# A notebook on a nanobody against a STAS domain protein from Solirubrobacter

The target is a STAS domain-containing protein from the bacterium Solirubrobacter, and the sequence used here may be one domain of a longer chain. STAS domains are best known from bacterial anti-sigma factor antagonists and from sulfate transporters.

Target sequence: MIDHRHTSVGKSAVVTLYEPGGSLYRPRIVSFDAQLAILRIEGDEDRTTSGRRRRPFSAALTATRDVIVDLSGLTFADPSLMIDLACLAQRLRARGVTLWLAHPQPNIRTLIETVGLHRLPAVRIDGAKPAFT

The binder is a nanobody, a single antibody domain that reaches its target mainly through three loops, CDR1, CDR2 and CDR3. Residues in both chains are numbered sequentially along the sequences shown, not by an antibody scheme.

Starting binder sequence: QVQLQESGGGLVQPGGSLRLSCAASGSTFSIIGMGWYRQAPGKQREQVATISRFGNTNYADSVKGRFTISRDNAKNTVYLQMNSLKPEDTAVYYCNADYYRGGKFYTDSWGQGTQVTVSS

Predicted structure:
């Protein structure tokens, strides 16, 4: 039984589906560091979070050096993120800028490889490293 | 070019501890991430632990709860604290770094490796 010090709503389990607590909450970050050209993506990303990508991805379009997509904190993604990264890479390609996919966790690496994002002309992945399985 | 120097390997009994260090050096570069990989004889090299410049860490399932990766940003050094060591942790441990230099990103910088042997 959950600690009743939370003002449990007057209904049974239906109104207690989510508590704002640590175990169900994971911080989400999408940001671009223009000095280092690092696009940082952390937490869970899907179609419902795509609005948070707009500003950082627009900022990344101004890069004049290779863009690093730091995926080390990305725990879940659906294809909507892959599409946005592909779009970003295609737009950067016109200026000779490469998008590097760095440190994906195994589930994210599988998604990248399944959709073929790593095969795009302006996309590289940390392929010199052994894949973690 | 960035050079990686590992240290801290050795022979230890099961249940013991070791602390590996890896220092990155060279002319003008920016570290994006660092990590530890290991290879036992006759096996493929596998990822052990990684840490990003923002402090995000990832671990192989086989080492979670026993190994801790950390870094000293000022020294471009990464550490691997290995506790509760088991015979299956016996391997050569390699350091790897992802870095920027001259507007290019590099992922192929490896150290020479340090032997860890867990044996009674």
């Amino acid at each position: 039984m959950i600690d009743h010090r939370h003002t449990s709503v007057g209904k049974s389990a239906v109104v207690t589906l989510y508590e704002p607590g640590g175990s169900l909450y994971r911080p989400r970050i999408v940001s671009f560091d223009a000095q280092l050209a690092i696009l940082r993506i952390e937490g869970d990303e899907d179609r419902t979070t795509s609005g948070r990508r707009r500003r950082p991805f627009s900022a990344a379009l101004t890069a004049t050096r290779d863009v690093i997509v730091d995926l080390s904190g990305l725990t879940f993604a659906d294809p909507s993120l892959m599409i946005d990264l592909a779009c970003l890479a295609q737009r950067l390609r016109a200026r000779g800028v490469t998008l590097w996919l760095a440190h994906p966790q195994p589930n994210i690496r599988t998604l990248i490889e399944t959709v073929g994002l790593h095969r795009l002309p302006a996309v590289r992945i940390d392929g010199a490293k052994p894949a973690f399985t | 070019q960035v050079q990686l120097q590992e240290s801290g390997g050795g022979l230890v009994q099961p249940g013991g501890s070791l602390r590996l260090s890896c220092a990155a050096s060279g002319s003008t570069f920016s570290i994006i991430g660092m990590g530890w990989y290991r290879q036992a004889p006759g096996k493929q090299r596998e990822q052990v632990a990684t840490i990003s410049r923002f402090g995000n860490t990832n671990y192989a399932d086989s080492v979670k709860g026993r190994f801790t990766i950390s870094r000293d940003n000022a020294k471009n050094t990464v550490y691997l604290q290995m506790n509760s060591l088991k015979p299956e942790d016996t391997a050569v441990y390699y350091c790897n770094a992802d870095y920027y230099r001259g507007g290019k990103f590099y992922t192929d910088s490896w150290g020479q490796g340090t032997q860890v042997t867990v044996s009674s």

Every structure and every outcome below is computed, and none has been tested by experiment.

## The site and the starting interface

The site on the target combines a greasy patch with a polar rim. Target residues L36, I38, I68, W100 and A102 supply the nonpolar surface. Around them lie charged and polar target residues, among them R40, E42, D70, S72, H103 and K129, and a loop running through P130 and F132.

In the starting model, binder CDR1 places I32 against target I38. In CDR2, binder F54 lies over target I38, R40 and D70, R53 rests on target L36, and S52 and N56 hydrogen-bond to target S72 and E42 respectively. In CDR3, binder Y100 and F105 both meet target I68, with F105 also on target W100, while N96 and D98 engage target K129. Framework residues Y37, R45 and W110 sit against target P130, and Q47 and A60 against target F132.

Each candidate below changes one or two binder residues in the baseline, meaning the best design so far.

## CDR3 over I68, with a first look at CDR2

The first candidate is Y100->F, in CDR3. In the baseline, the Y100 side chain hydrogen-bonds to the backbone of target D66 and its ring lies against target I68. Phenylalanine keeps the ring and drops the hydroxyl. Predicted affinity annotation (Y100->F): decline from the baseline. The model gives no trustworthy placement for F100, so no new contacts can be read. Losing the hydroxyl, and with it the hydrogen bond, is a likely part of the cost. Y100 stays.

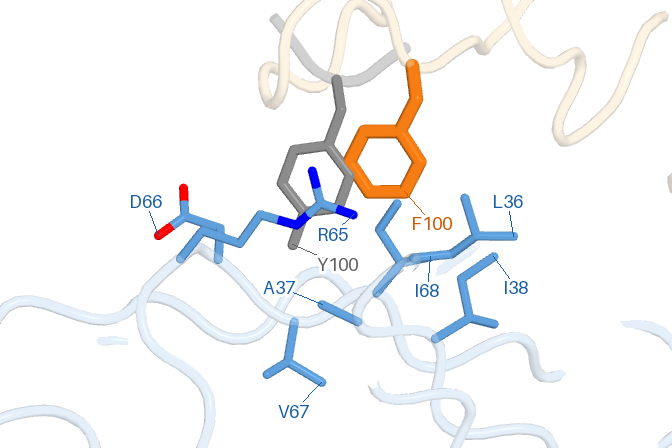
Close-up of Y100->F, with the old side chain in gray, the new one in orange and target residues, including L36, D66 and I68, in blue. Throughout, dashed lines are the polar contacts of just the one model drawn; the text follows the consensus of the predictions, so the two can differ.

The next candidate pairs R53->V in CDR2 with N96->E in CDR3. Binder R53 rests on target L36, and binder N96 both hydrogen-bonds to and packs against target K129. Valine is shorter and uncharged; glutamate brings a negative charge toward a lysine. Versus the baseline, R53->V with N96->E is predicted to bind worse. Neither new side chain is placed with confidence. Opposite charges at 96 and K129 might have been expected to help, so the contacts don't explain the result, and the pair doesn't show which replacement is responsible. Both are dropped.

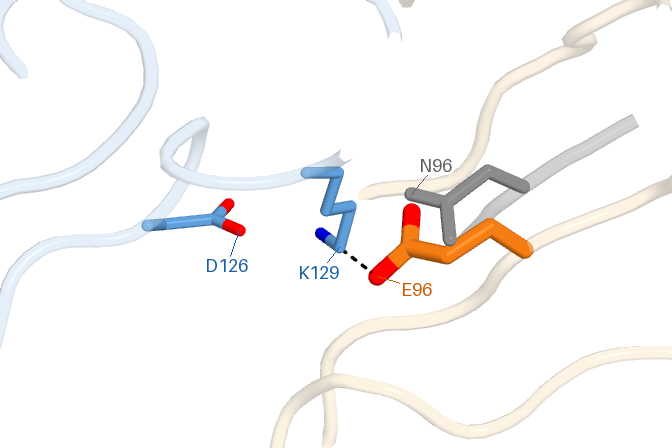
Close-up of N96->E, with target residues D126 and K129.

The next candidate returns to position 100 with Y100->L. The tyrosine still has its hydrogen bond to the backbone of target D66 and its contact with target I68. Leucine gives up both the ring and the hydroxyl for a smaller, branched, purely nonpolar side chain. Re: Y100->L on this binder, it is predicted to bind the target much more tightly. L100 now packs against target L36 as well as I68. A likely reason is that a compact aliphatic side chain suits these two aliphatic neighbors, enough to outweigh the lost hydrogen bond. Y100->L is carried forward, and the baseline now has L100.

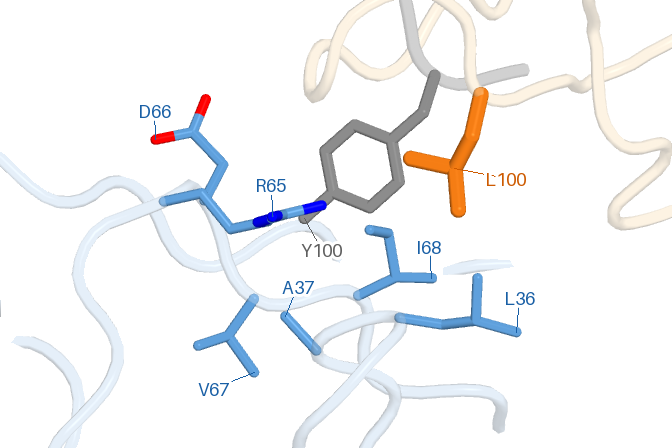
Close-up of Y100->L, with target residues L36, D66 and I68 among those drawn.

The next candidate combines L100->Y with T107->H, both in CDR3. Binder L100 touches target L36 and I68. Binder T107 packs on target W100 and D126, and its side chain hydrogen-bonds to the backbone of target G127. The first replacement restores the starting tyrosine; the second puts a larger ring at 107. Relative to the baseline, L100->Y with T107->H makes the binder a much poorer predicted binder of the target. Neither new residue has a dependable position in the model. Undoing the leucine would be expected to cost a great deal by itself, so the effect of histidine at 107 can't be read from this pair. The baseline keeps L100 and T107.

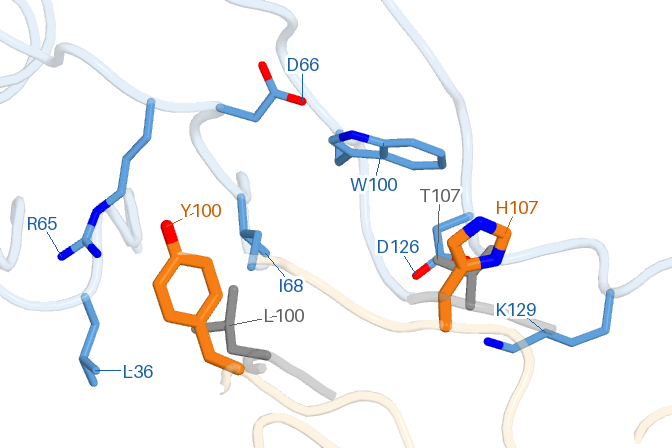
Close-up of L100->Y and T107->H, with target residues L36, I68, W100 and D126 among those drawn.

## CDR3 against W100

The next candidate is F105->P. In the baseline, binder F105 packs on target I68 and W100, ring against nonpolar surface. Proline is smaller, has no aromatic ring and stiffens the backbone. Predicted affinity annotation (F105->P): large decline from the baseline. P105 still meets target I68 and W100 and adds target D66, while binder I32 newly reaches target I68. The list of contacts is therefore longer, yet the prediction is far worse. The missing aromatic ring beside W100 is a plausible reason. F105 stays.

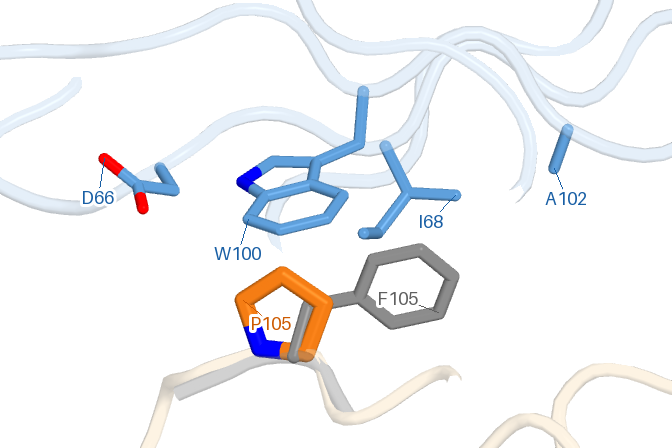
Close-up of F105->P, with target residues D66, I68, W100 and A102.

The next candidate tries F105->L at the same place, where the phenylalanine covers target I68 and W100. Leucine stays nonpolar but is not aromatic. Versus the baseline, F105->L is predicted to bind much worse. L105 touches the same two target residues, so a count of neighbors misses the difference. Greasiness alone seems not to be enough here, and the aromatic character of the old residue is the likeliest thing missing. F105 is kept again.

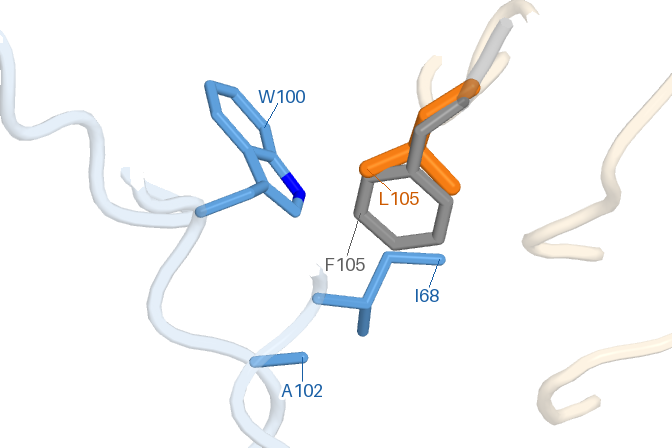
Close-up of F105->L, with target residues I68, W100 and A102.

The next candidate is T107->P. Binder T107 packs on target W100 and D126, and its side chain hydrogen-bonds to the backbone of target G127. Proline has no hydroxyl to offer, but it presents a rigid nonpolar ring. Re: T107->P on this binder, it is predicted to bind the target more tightly. P107 keeps its contact with target W100, and its own backbone hydrogen-bonds to target K129. The contact with D126 and the bond to G127 are gone, while binder D98 now packs against target H103. A nonpolar side chain next to a tryptophan is a reasonable explanation for the gain. T107->P is carried forward, so the baseline now has L100 and P107.

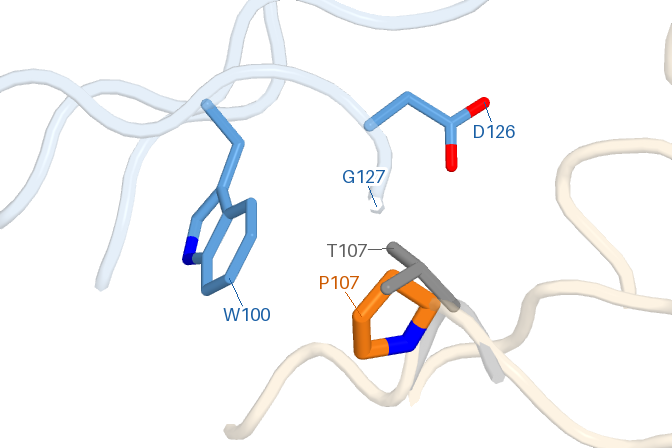
Close-up of T107->P, with target residues W100, D126 and G127.

## CDR1, CDR2 and the charged end of CDR3

The next candidate is G33->E, in CDR1. Binder G33 has no side chain and makes only slight contact with target H103. Glutamate adds both bulk and a negative charge. Relative to the baseline, G33->E makes the binder a far poorer predicted binder of the target. The model doesn't commit to a position for E33. The likely problem is the added size or charge at a spot that held only glycine, though this candidate can't separate the two. G33 stays.

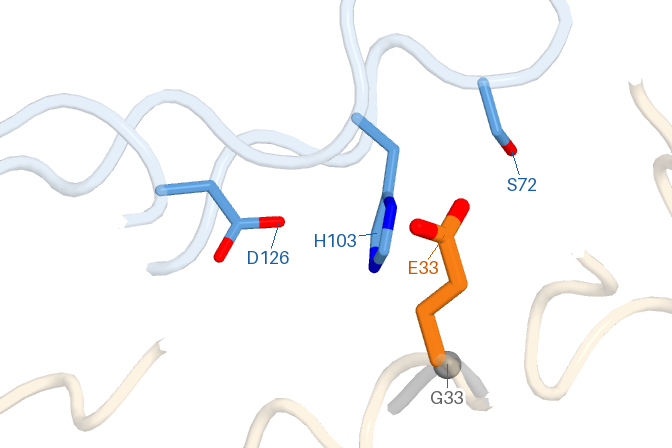
Close-up of G33->E, the variant laid onto the earlier design's pose, with target residues S72, H103 and D126.

The next candidate is R53->L, in CDR2. In the current baseline, binder R53 packs on target I38. Leucine removes the charge and shortens the side chain while staying nonpolar. Predicted affinity annotation (R53->L): decline from the baseline. L53 only grazes target L36 and I38. Elsewhere, binder N96 loses its hydrogen bond and packing with target K129, and L100 loses target I38, while P107 picks up target D126. A shorter side chain that covers less of the target is a likely cause. R53 stays.

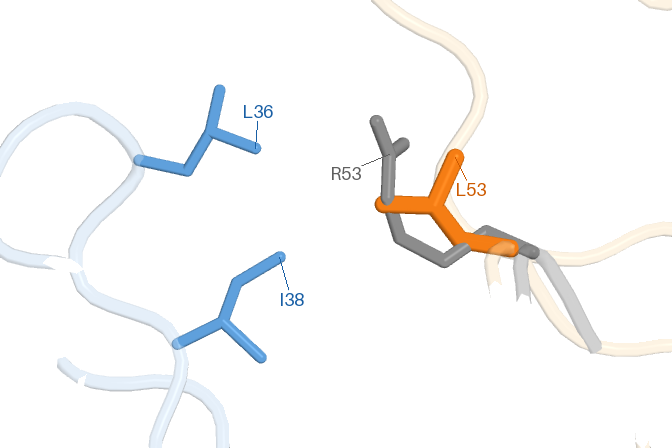
Close-up of R53->L, with target residues L36 and I38.

The next candidate joins D98->Y and F105->Y, both in CDR3. Binder D98 hydrogen-bonds to and packs on target H103 and forms a salt bridge with target K129, though it also sits near the like charge of target D126. Binder F105 covers target I68 and W100. Tyrosine at 98 is large and neutral; at 105 it keeps the ring and adds a hydroxyl. Versus the baseline, D98->Y with F105->Y is predicted to bind much worse. Neither tyrosine is reliably placed. Loss of the salt bridge to K129 is a reasonable suspect, but the pair doesn't isolate it. Both replacements are dropped.

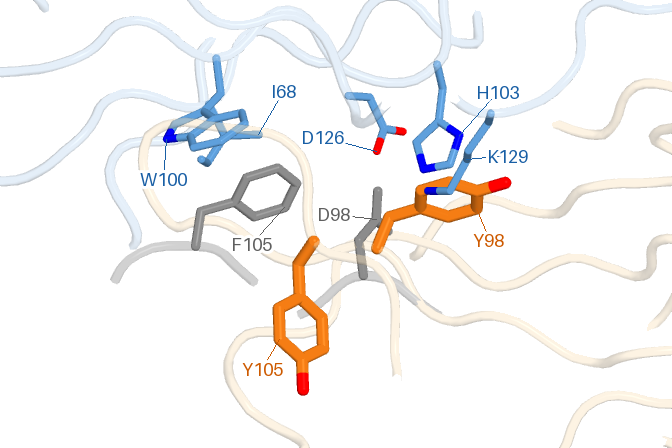
Close-up of F105->Y and D98->Y, the variant laid onto the earlier design's pose, with target residues W100, H103, D126 and K129 among those drawn.

The next candidate is L100->V. Binder L100 now packs on target L36, I38 and I68. Valine is also aliphatic and branched, but one carbon shorter. Re: L100->V on this binder, it is predicted to bind the target about as well as the baseline does. V100 keeps only target I68. Binder S30 moves onto target L36, and R53 loses its contact with target I38. The similar outcome probably reflects the similar chemistry of the two side chains. With no clear gain, the baseline keeps L100.

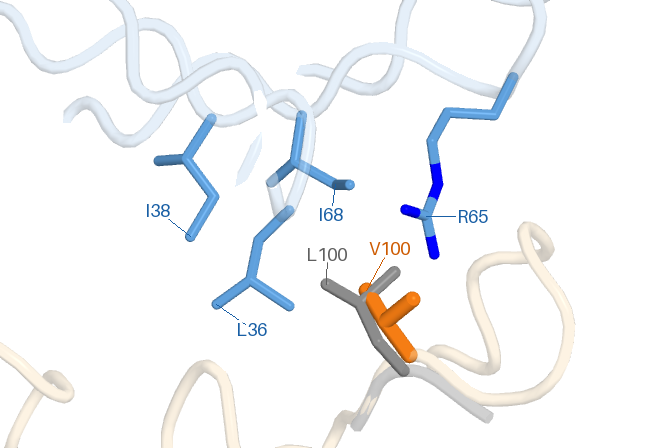
Close-up of L100->V, with target residues L36, I38, R65 and I68.

The next candidate is I32->F, in CDR1. Binder I32 packs on target I38, one aliphatic side chain against another. Phenylalanine remains nonpolar but is bulkier and flat. Relative to the baseline, I32->F makes the binder a far poorer predicted binder of the target. F32 has no dependable position in the model. Since both residues are nonpolar, the larger size is the likelier difficulty. I32 stays.

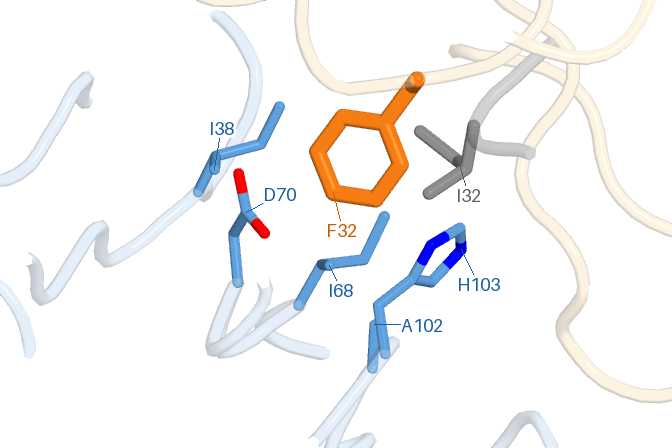
Close-up of I32->F, with target residues I38, I68, D70, A102 and H103.

The next candidate is R53->I, at the CDR2 position where the arginine lies on target I38. Isoleucine is uncharged, nonpolar and much shorter than arginine. Predicted affinity annotation (R53->I): decline from the baseline. I53 makes only faint contact with target L36, I38 and D70. Binder N96 no longer packs on target K129, D98 no longer packs on H103, and L100 loses I38. As with leucine, reduced reach is a plausible reason. R53 stays.

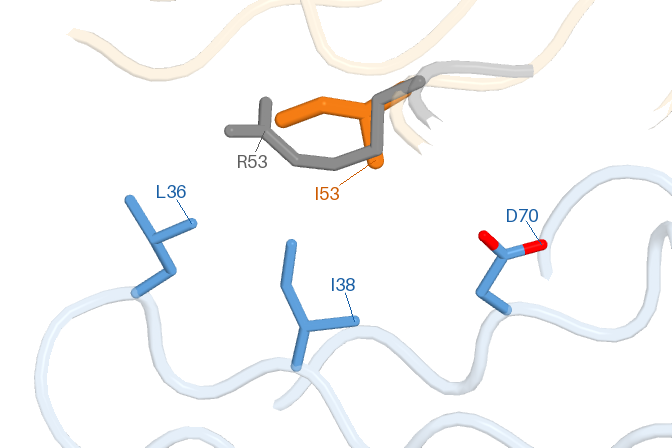
Close-up of R53->I, with target residues L36, I38 and D70.

## The W100 contact and its surroundings

The next candidate is F105->M. Binder F105 packs on target I68 and W100. Methionine is long, flexible and nonpolar, without a ring. Versus the baseline, F105->M is predicted to bind worse. M105 keeps both target neighbors, so the listed contacts again don't account for the drop. The lost aromatic ring is the reason that also fits leucine and proline here. F105 stays.

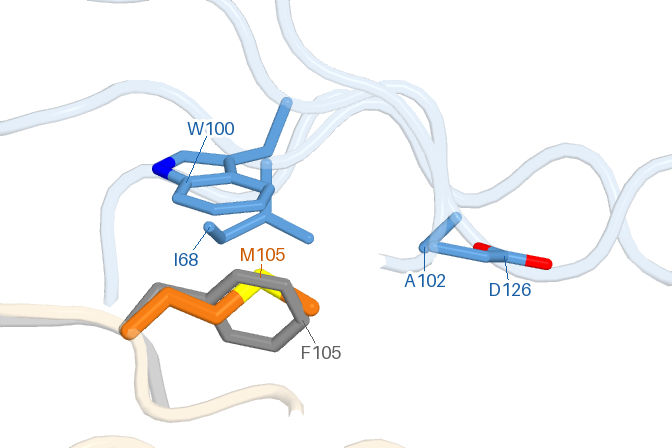
Close-up of F105->M, with target residues I68, W100, A102 and D126.

The next candidate is D108->S, near the end of CDR3. Binder D108 lies at the margin of the interface, in light contact with target G127, A128 and K129. Serine is smaller and neutral. Re: D108->S on this binder, it is predicted to bind the target much more loosely. S108 can't be placed with confidence. Removing a negative charge close to target K129 is a likely part of the loss, which is large for a residue with such light contacts. D108 stays.

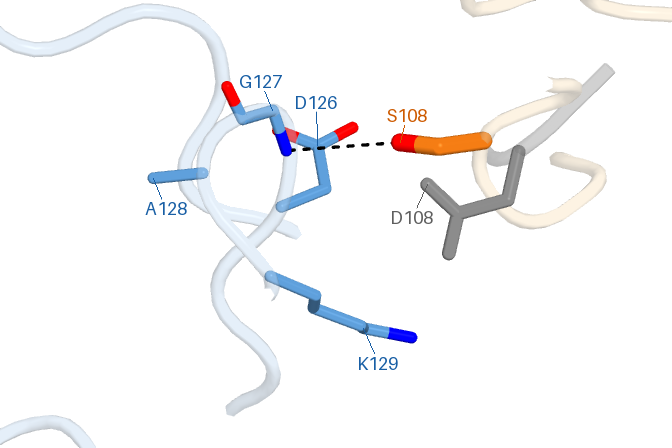
Close-up of D108->S, with target residues D126, G127, A128 and K129.

The next candidate is F54->Y, in CDR2. Binder F54 packs on target I38, R40 and D70. Tyrosine differs from it only by a hydroxyl. Relative to the baseline, F54->Y makes the binder a much poorer predicted binder of the target. The whole pose shifts, and Y54 ends up with only weak contact to target D66 and R124. Binder R53 loses target I38, N56 its hydrogen bond to S72, and D98 its packing on H103. An added polar group where the old ring met I38 may be what disfavors the original arrangement. F54 stays.

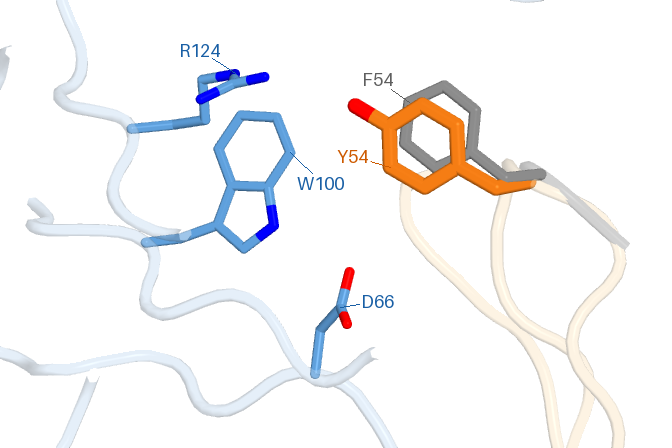
Close-up of F54->Y, the old binder laid onto the new pose, with target residues D66, W100 and R124.

The next candidate pairs K104->R with F105->Y in CDR3. Binder K104 has no steady contact with the target, and arginine would keep its positive charge. Binder F105 packs on target I68 and W100, and tyrosine would keep the ring. Predicted affinity annotation (K104->R with F105->Y): improvement over the baseline. R104 still has no steady target contact, and Y105 holds the same two neighbors. One change is that binder D98 no longer sits close to the like charge of target D126, which may ease some repulsion. The pair doesn't show which replacement helps. Both are carried forward, giving a baseline with L100, R104, Y105 and P107.

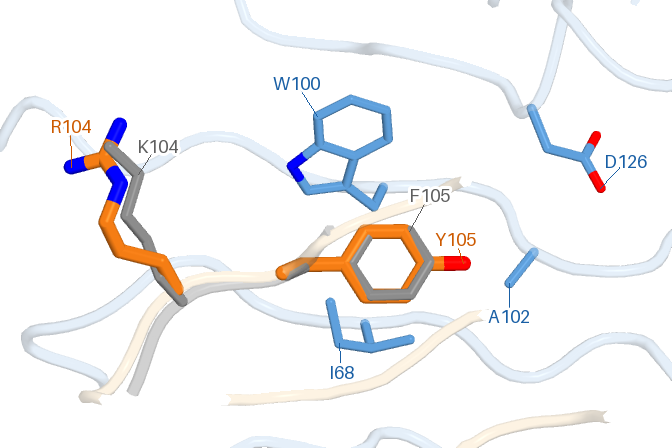
Close-up of F105->Y and K104->R, with target residues I68, W100, A102 and D126.

The next candidate joins G33->E in CDR1 with P107->S in CDR3. Binder G33 makes slight contact with target H103. Binder P107 packs on target W100 and hydrogen-bonds to target K129 through its backbone. Serine is small and polar. Versus the baseline, G33->E with P107->S is predicted to bind much worse. Neither new side chain gets a trustworthy position. G33->E alone already brought a large predicted loss, so the share due to serine stays unknown. Both are dropped.

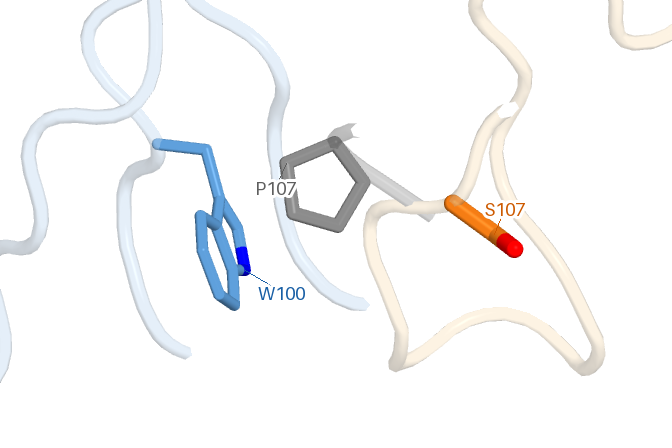
Close-up of P107->S, with target residue W100.

## The best design

The overall best design carries four replacements relative to the start: Y100->L, K104->R, F105->Y and T107->P. It is predicted to bind far better than the starting binder, and its modelled interface is confident.

Final binder sequence: QVQLQESGGGLVQPGGSLRLSCAASGSTFSIIGMGWYRQAPGKQREQVATISRFGNTNYADSVKGRFTISRDNAKNTVYLQMNSLKPEDTAVYYCNADYLRGGRYYPDSWGQGTQVTVSS

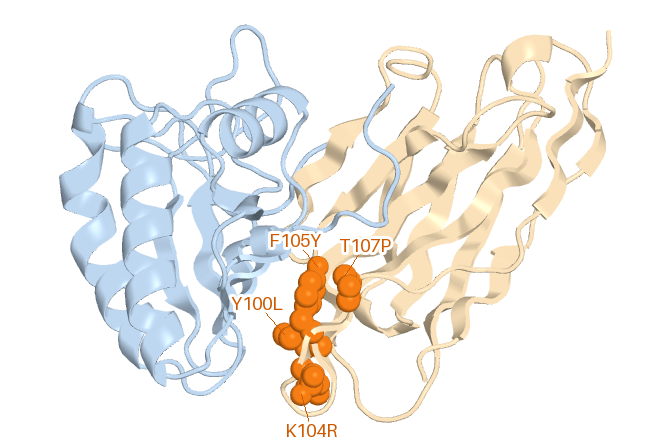
The whole final complex, with the target in pale blue, the binder in pale orange and the side chains that differ from the start as orange spheres.

## What this target wants from a binder

The predictions favor a nonpolar center matched closely to the target's own side chains. At binder position 100, beside target L36 and I68, they favor a compact aliphatic residue: leucine is far better than tyrosine, and valine is about equal to leucine. Phenylalanine did worse than tyrosine there, so aromatic residues are best avoided at this position.

Against target W100 and I68, position 105 calls for an aromatic ring. Proline, leucine and methionine all lose ground while keeping both contacts. Tyrosine appears in the best design, but its benefit can't be separated from that of K104->R. Next to it, proline at 107 is favored over threonine; histidine and serine were tried only alongside other replacements, so their own effects are open.

In CDR1 and CDR2, the predictions favor keeping I32 and F54 over target I38, and leaving G33 without a side chain. Bulk at 32, a hydroxyl at 54 and glutamate at 33 each come with a large predicted loss. Position 53 favors the long arginine over leucine or isoleucine; valine was tried only in a pair.

Around target K129, negative charge on the binder looks useful. D108 is favored over serine, and D98 forms a salt bridge with K129, though its replacement by tyrosine was never tested alone. N96 also hydrogen-bonds to K129, and whether glutamate could serve there is unresolved. Polar CDR2 residues S52, N56 and N58 bond to target S72, with N56 also reaching E42, while framework residues cover target P130 and F132. None of these was varied, so keeping them is a cautious choice rather than a tested lesson.

The broader lesson is that the number of contacts is a weak guide. At position 105 the neighbors barely change while the predicted outcome changes a great deal, so the kind of side chain matters as much as what it touches.